An aspartate, an acidic residue on a loop with hydrophobic side chains nearby, marks this site on fatty acid-binding protein type IV from Fasciolidae flukes. The binder is a nanobody, numbered sequentially along its chain. All structures and binding outcomes here are computed, and none is measured.

Target sequence: MEAFVGKWKLDSYENVDAILNMLSFTDEEKEALLSNVVLELQIPKENTVKIHSNSNLFQQELVFPINEEFQTVSADGTSLRGIVEKISDTKVTYTQKHPILRVTATSEILNKANILTINFLGKKSTFKFQKI

Starting nanobody: QVQLQESGGGLVQSGGSLRLSCAASRNIYSPLAMGWYRQAPGNQRELVASILSKDIAYYVDSVKGRFTISRDIAENTVYLQMNSLNPEDTAVYYCKGHLGFFGSGIDYWGKGTQVTVSS

Predicted complex (target, then binder):
Amino acid sequence: MEAFVGKWKLDSYENVDAILNMLSFTDEEKEALLSNVVLELQIPKENTVKIHSNSNLFQQELVFPINEEFQTVSADGTSLRGIVEKISDTKVTYTQKHPILRVTATSEILNKANILTINFLGKKSTFKFQKI
Amino acid sequence: QVQLQESGGGLVQSGGSLRLSCAASRNIYSPLAMGWYRQAPGNQRELVASILSKDIAYYVDSVKGRFTISRDIAENTVYLQMNSLNPEDTAVYYCKGHLGFFGSGIDYWGKGTQVTVSS
């Protein structure tokens, strides 16, 4: 997890409209959501991750354990269980357990970039973050 | 600053129907993920139905086939059509809006509207 620690700025993204259209964002909200995106990842204690995310649309903070289920929300705001699993020192996966609105994601560090891939309802979006 | 206002609650006999409406504030054009929750006396607030877009809806098992959630994006309004009502459906029904992206977001709640189903 140490490779993920730090501040990450969104550099580029691919196929984002495939997912954002299902979430009913306006074009202005999509622009704001994807503008000035910075993630700060910290490890405040063993097996606990803290992410502060910031964009022109809103900012938020997430705290979750690694390899243990935790309470989270689906795309429609419904409470459910998720899990972040460590695959390697440079790769993690995320799964939400919903019978219909299932989300999976992968974050992998390649060549000093953090590549986030999100799969939702058969659509795939990719986000590339650079360390700052 | 999103404000939600429910309407359409009331008293109805068992087997009857009601249609709830929830209007979002005119200061927001974005369709939120919208949902209906209900709370009976002595119980926790529970999900009834949610709608992510015009075509993607989720229902809890106890209301499937009886309730239909829909939205009018141009009017910033979400509806809950409730058919075949029974006394167990008696509760305060709340509209909820969710603005967010996977695992995060902001919730907006309405004030609630009473639905009472008599035998």

Each candidate is made from the reference, the best design so far, and compared with it.

Does serine in place of the binder's Lys96 raise binding?

Prediction: It doesn't; it lowers it. This CDR3 lysine hydrogen-bonds to the backbone of target Gly77. The candidate has no reliable pose, but serine is plausibly too short to reach that partner.

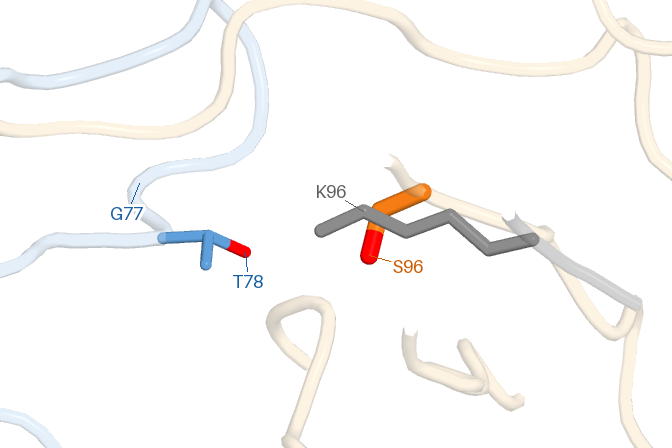
Serine replacing Lys96 near target Gly77 and Thr78, with the old side chain gray, the new one orange and target residues blue. Throughout, dashed lines are the polar contacts of just the one model drawn; the description keeps to bonds found in a majority of the models.

Does asparagine in place of the binder's His98 cost any binding?

Prediction: Yes, binding is lost. In CDR3, the histidine rests against target Asp76 and Gly77. Asparagine's placement is uncertain, though its smaller amide may cover this loop less well than a ring.

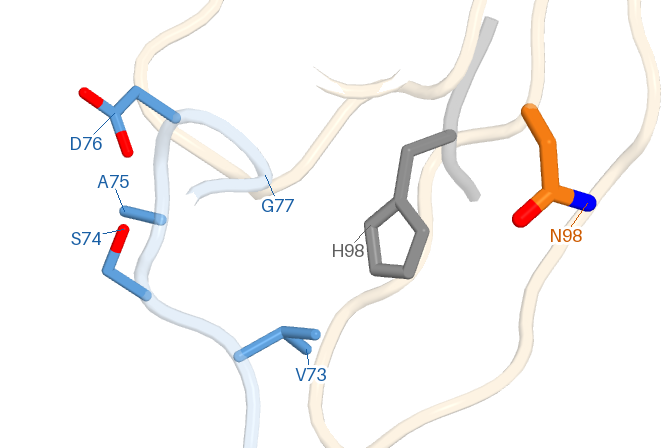
Asparagine replacing binder His98 beside target Val73 through Gly77.

Is leucine in place of the binder's His98 an improvement or a regression?

Prediction: A regression, with no dependable model of the complex. Leucine offers bulk, but it is neither flat nor polar, and so may be a poor neighbor for target Asp76.

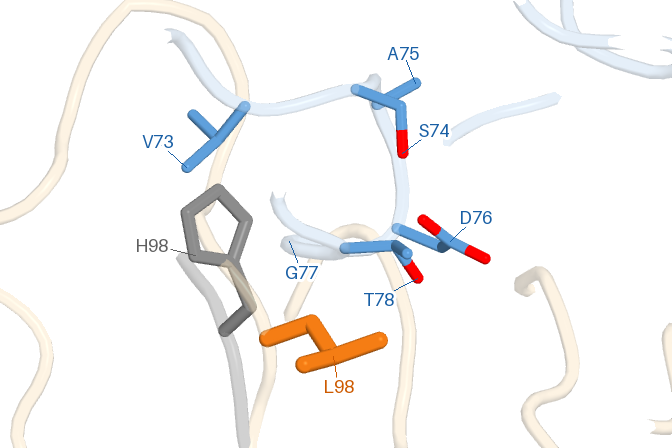
Leucine replacing binder His98, overlaid on the reference pose, with target Val73 through Thr78.

Will the target be held less tightly with isoleucine in place of the binder's His98?

Prediction: Yes, less tightly. The pose is again unresolved. A branched hydrocarbon apparently cannot stand in for the ring against target Asp76 and Gly77.

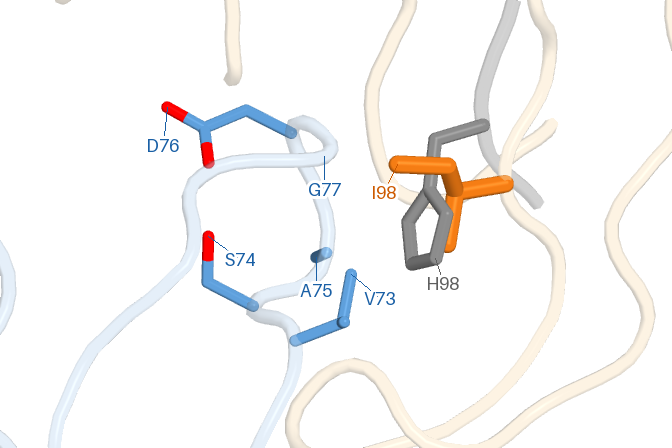
Isoleucine replacing binder His98 next to target Val73 through Gly77.

Should asparagine in place of the binder's Ser50 keep, gain or lose binding?

Prediction: Likely to keep it. At this CDR2 position, both residues hydrogen-bond to target Asp76, although only serine also packs against it. Binder Leu52 trades target Ala75 for Leu101, and binder Tyr29 meets target Glu29. Preserving the hydrogen bond may be enough. The reference keeps serine.

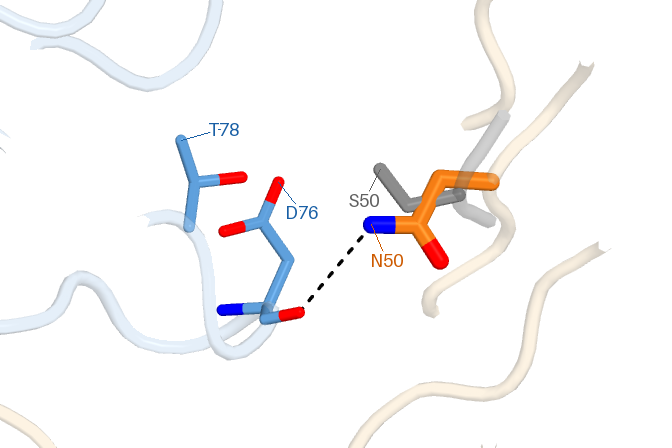
Asparagine replacing Ser50, with target Asp76 and Thr78.

What's the verdict on glycine in place of the binder's Ser53?

Prediction: Favorable, with stronger binding. Serine only grazes target Met22 and Ser24, and glycine only grazes Leu23. However, neighboring binder Lys54 gains a backbone hydrogen bond to target Ser24, and binder Tyr29 contacts target Glu29. Glycine's flexibility may let CDR2 settle more comfortably. This candidate becomes the reference.

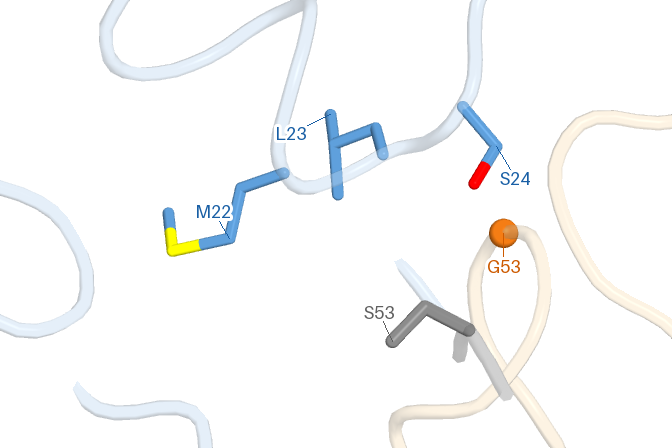
Glycine replacing binder Ser53 near target Met22, Leu23 and Ser24.

Does lysine in place of the binder's Leu52 strengthen binding?

Prediction: It doesn't; it weakens it sharply. This CDR2 leucine nestles among target Leu23, Ala75, Asp76, Leu101 and Phe120. No credible pose emerges with lysine. Burying a charge among mostly hydrophobic residues is probably costly, even with an aspartate close by.

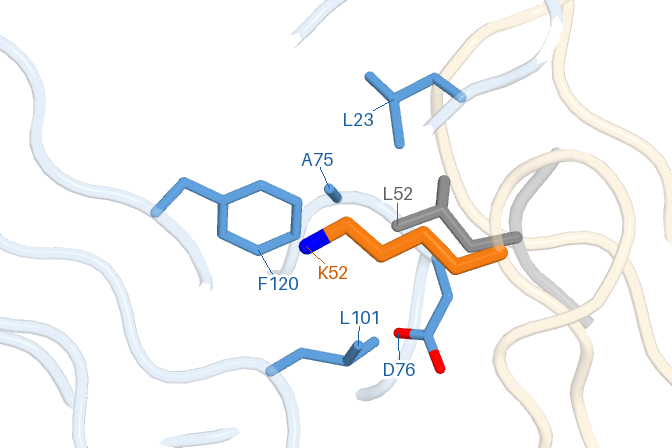
Lysine replacing Leu52, overlaid on the reference pose, with target Leu23, Ala75, Asp76, Leu101 and Phe120.

Is there a binding cost to asparagine in place of the binder's Tyr58?

Prediction: No cost; binding holds. The CDR2 tyrosine lies against target His98, Pro99 and Ile100, whereas asparagine merely brushes these, Asp76 and Thr78. Binder Lys54 also loses its bond to target Ser24, and binder Ser104 leaves target Leu62. The ring seems dispensable, though the contacts don't explain why these losses are tolerated. The reference is unchanged.

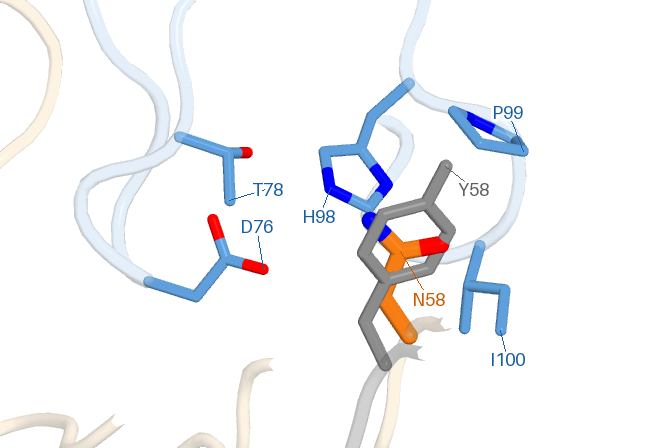
Asparagine replacing Tyr58, with target Asp76, Thr78, His98, Pro99 and Ile100.

Is tyrosine in place of the binder's Gly103 a step forward or back?

Prediction: Neither; it performs on par. The CDR3 glycine makes backbone hydrogen bonds with target Thr72 and Val73. Tyrosine keeps the first, drops the second and packs against target Leu62 and Tyr94. Binder Phe102 gains target Ile19, while binder Leu52 and Ser104 lose target Asp76 and Gln60, respectively. Gains and losses seem to cancel, and glycine stays.

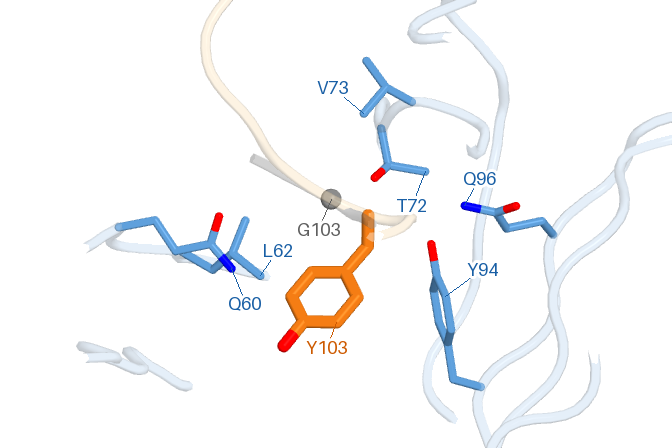
Tyrosine replacing Gly103 among target Gln60, Leu62, Thr72, Val73, Tyr94 and Gln96.

Will the binder hold less tightly with glycine in place of its Ile56 and isoleucine in place of its Ser104?

Prediction: Yes, much less tightly, and the pose is uncertain. In CDR2, Ile56 touches target Met22 and Leu121; in CDR3, Ser104 touches target Gln60 and Leu62. Glycine removes a hydrophobic side chain and isoleucine may crowd a small space, but either change or both could be responsible.

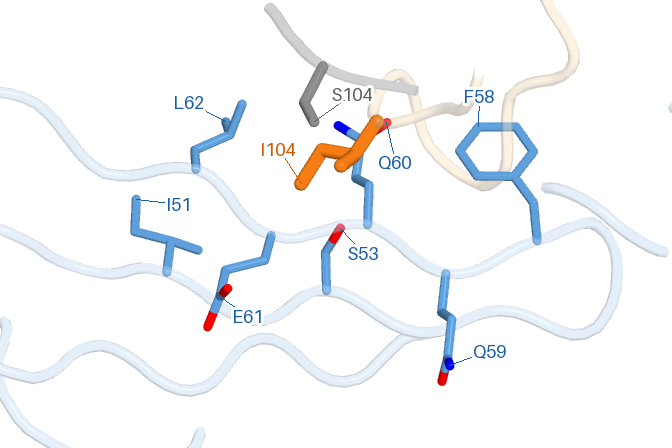
Isoleucine replacing Ser104, overlaid on the reference pose, with target Phe58 through Leu62.

Would glutamate in place of the binder's His98 keep, gain or lose binding?

Prediction: Likely to lose a great deal. The model cannot place this candidate with confidence. Besides removing the ring, glutamate would bring a negative charge next to target Asp76, and repulsion could explain the severity.

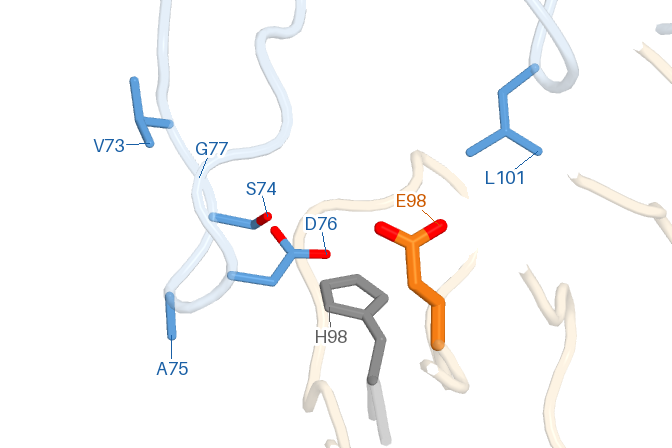
Glutamate replacing binder His98, with target Val73 through Gly77 and Leu101.

What's the verdict on phenylalanine in place of the binder's Gly53?

Prediction: Unfavorable, with far weaker binding and no trustworthy pose. Glycine makes only glancing contact with target Leu23. Its advantage over serine and this result together suggest a tight spot or a backbone turn unsuited to a large side chain.

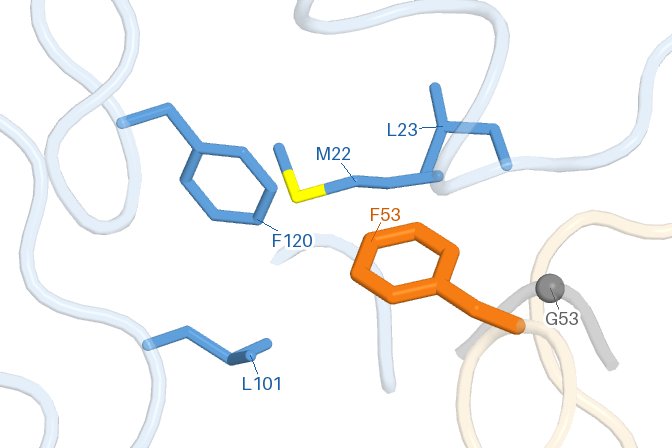
Phenylalanine replacing Gly53 near target Met22, Leu23, Leu101 and Phe120.

Do histidine in place of the binder's Ser30 and isoleucine in place of its Tyr58 raise binding?

Prediction: They do. In CDR1, serine offers just a backbone hydrogen bond to target Glu29. Histidine keeps it, adds a side-chain bond and packing there, and bonds to the backbone of target Ser24. Isoleucine leaves target His98 and Pro99 to lie against Ile100 and Leu101, a natural hydrophobic match. Binder Leu52 loses touch with target Asp76. This comparison cannot divide the credit, and both changes enter the reference.

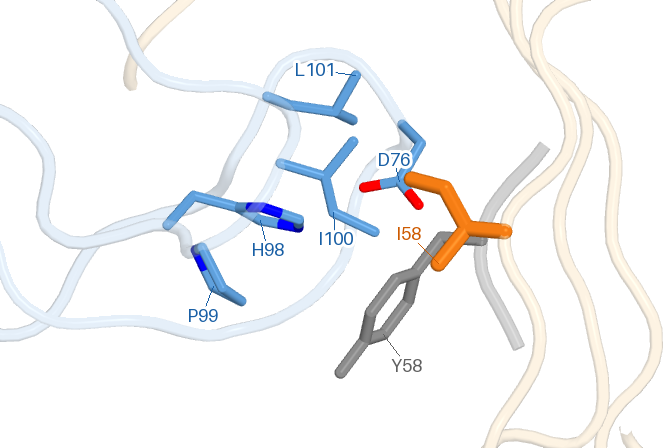
Isoleucine replacing Tyr58, with target Asp76 and His98 through Leu101.

Does tyrosine in place of the binder's Gly100 cost any binding?

Prediction: Yes, binding drops. This CDR3 glycine scarcely meets target Phe58. Tyrosine reaches target Ala75, but binder Phe102 loses Ala75 and Val103 on the target, and binder Leu47 loses target Thr78. The new ring may displace existing packing.

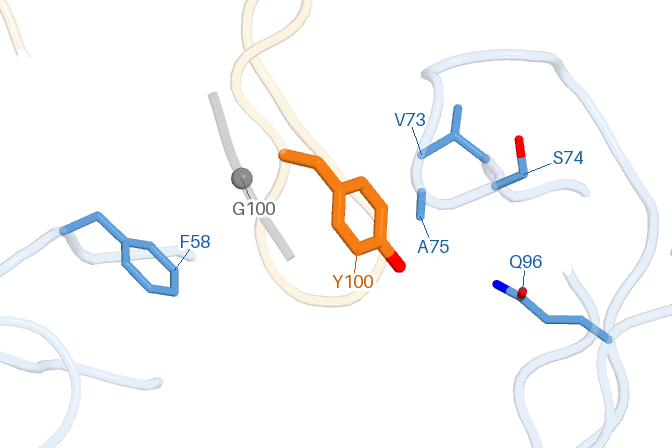
Tyrosine replacing Gly100 among target Phe58, Val73, Ser74, Ala75 and Gln96.

Is arginine in place of the binder's Gly105 an improvement or a regression?

Prediction: An improvement. This CDR3 glycine has no lasting target contact. Arginine lies against target Val73 and hydrogen-bonds to Ser79, a pairing that seems to suit its long stem and polar tip. Binder His30 adds contacts with target Leu23 and Phe25, and binder Ile73 meets target Ser24. Binder Tyr29, Leu52 and Phe102 give up target Ala32, Leu101 and Ala75, respectively. Arginine joins the reference.

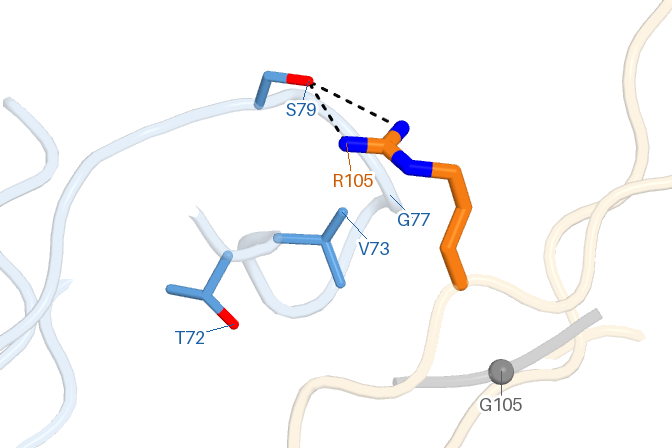
Arginine replacing Gly105, with target Thr72, Val73, Gly77 and Ser79.

Will the target be held less tightly with serine back in place of the binder's His30?

Prediction: Yes, less tightly. Serine retains only the backbone bond to target Glu29, losing histidine's bonds to the Glu29 side chain and the Leu23 and Ser24 backbones, and its packing on Phe25. Binder Tyr29 and Leu52 recover their earlier contacts, but binder Ile73 leaves target Ser24 and binder Gly103 loses its bond to target Thr72. This single change indicates that histidine helps in its own right, so it stays.

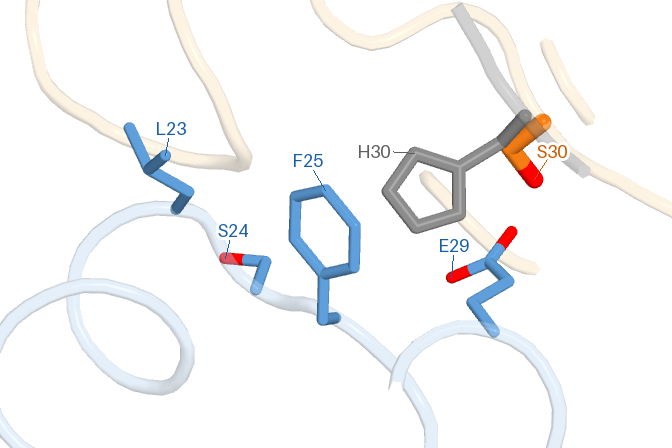
Serine replacing His30 beside target Leu23, Ser24, Phe25 and Glu29.

The best design overall carries His30, Gly53, Ile58 and Arg105. It is predicted to bind far better than the starting nanobody, with moderate confidence in the modelled interface.

Final nanobody: QVQLQESGGGLVQSGGSLRLSCAASRNIYHPLAMGWYRQAPGNQRELVASILGKDIAIYVDSVKGRFTISRDIAENTVYLQMNSLNPEDTAVYYCKGHLGFFGSRIDYWGKGTQVTVSS

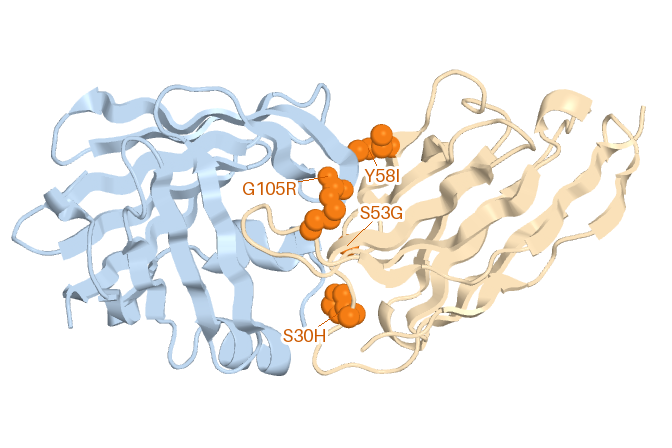
The final complex, with the target pale blue, the binder pale orange and side chains that differ from the start as orange spheres.

Around the target's Asp76 and Gly77, the predictions favor a binder with histidine at 98, a long hydrogen-bond donor such as lysine at 96, and serine or asparagine at 50. They favor leucine at 52 against target Leu23, Ala75 and Phe120, histidine at 30 between target Ser24 and Glu29, and arginine at 105 reaching target Val73 and Ser79. Binder Tyr29 and Phe101 also pack against the target, including its Phe25, but are never varied. Binder positions 58 and 103 appear more forgiving.

The predictions argue against a positive charge at binder position 52, bulky rings at 53 or 100, where glycine fares best, and pairing glycine at 56 with isoleucine at 104. They also disfavor every replacement tried for binder His98, above all an acidic one facing the target's aspartate.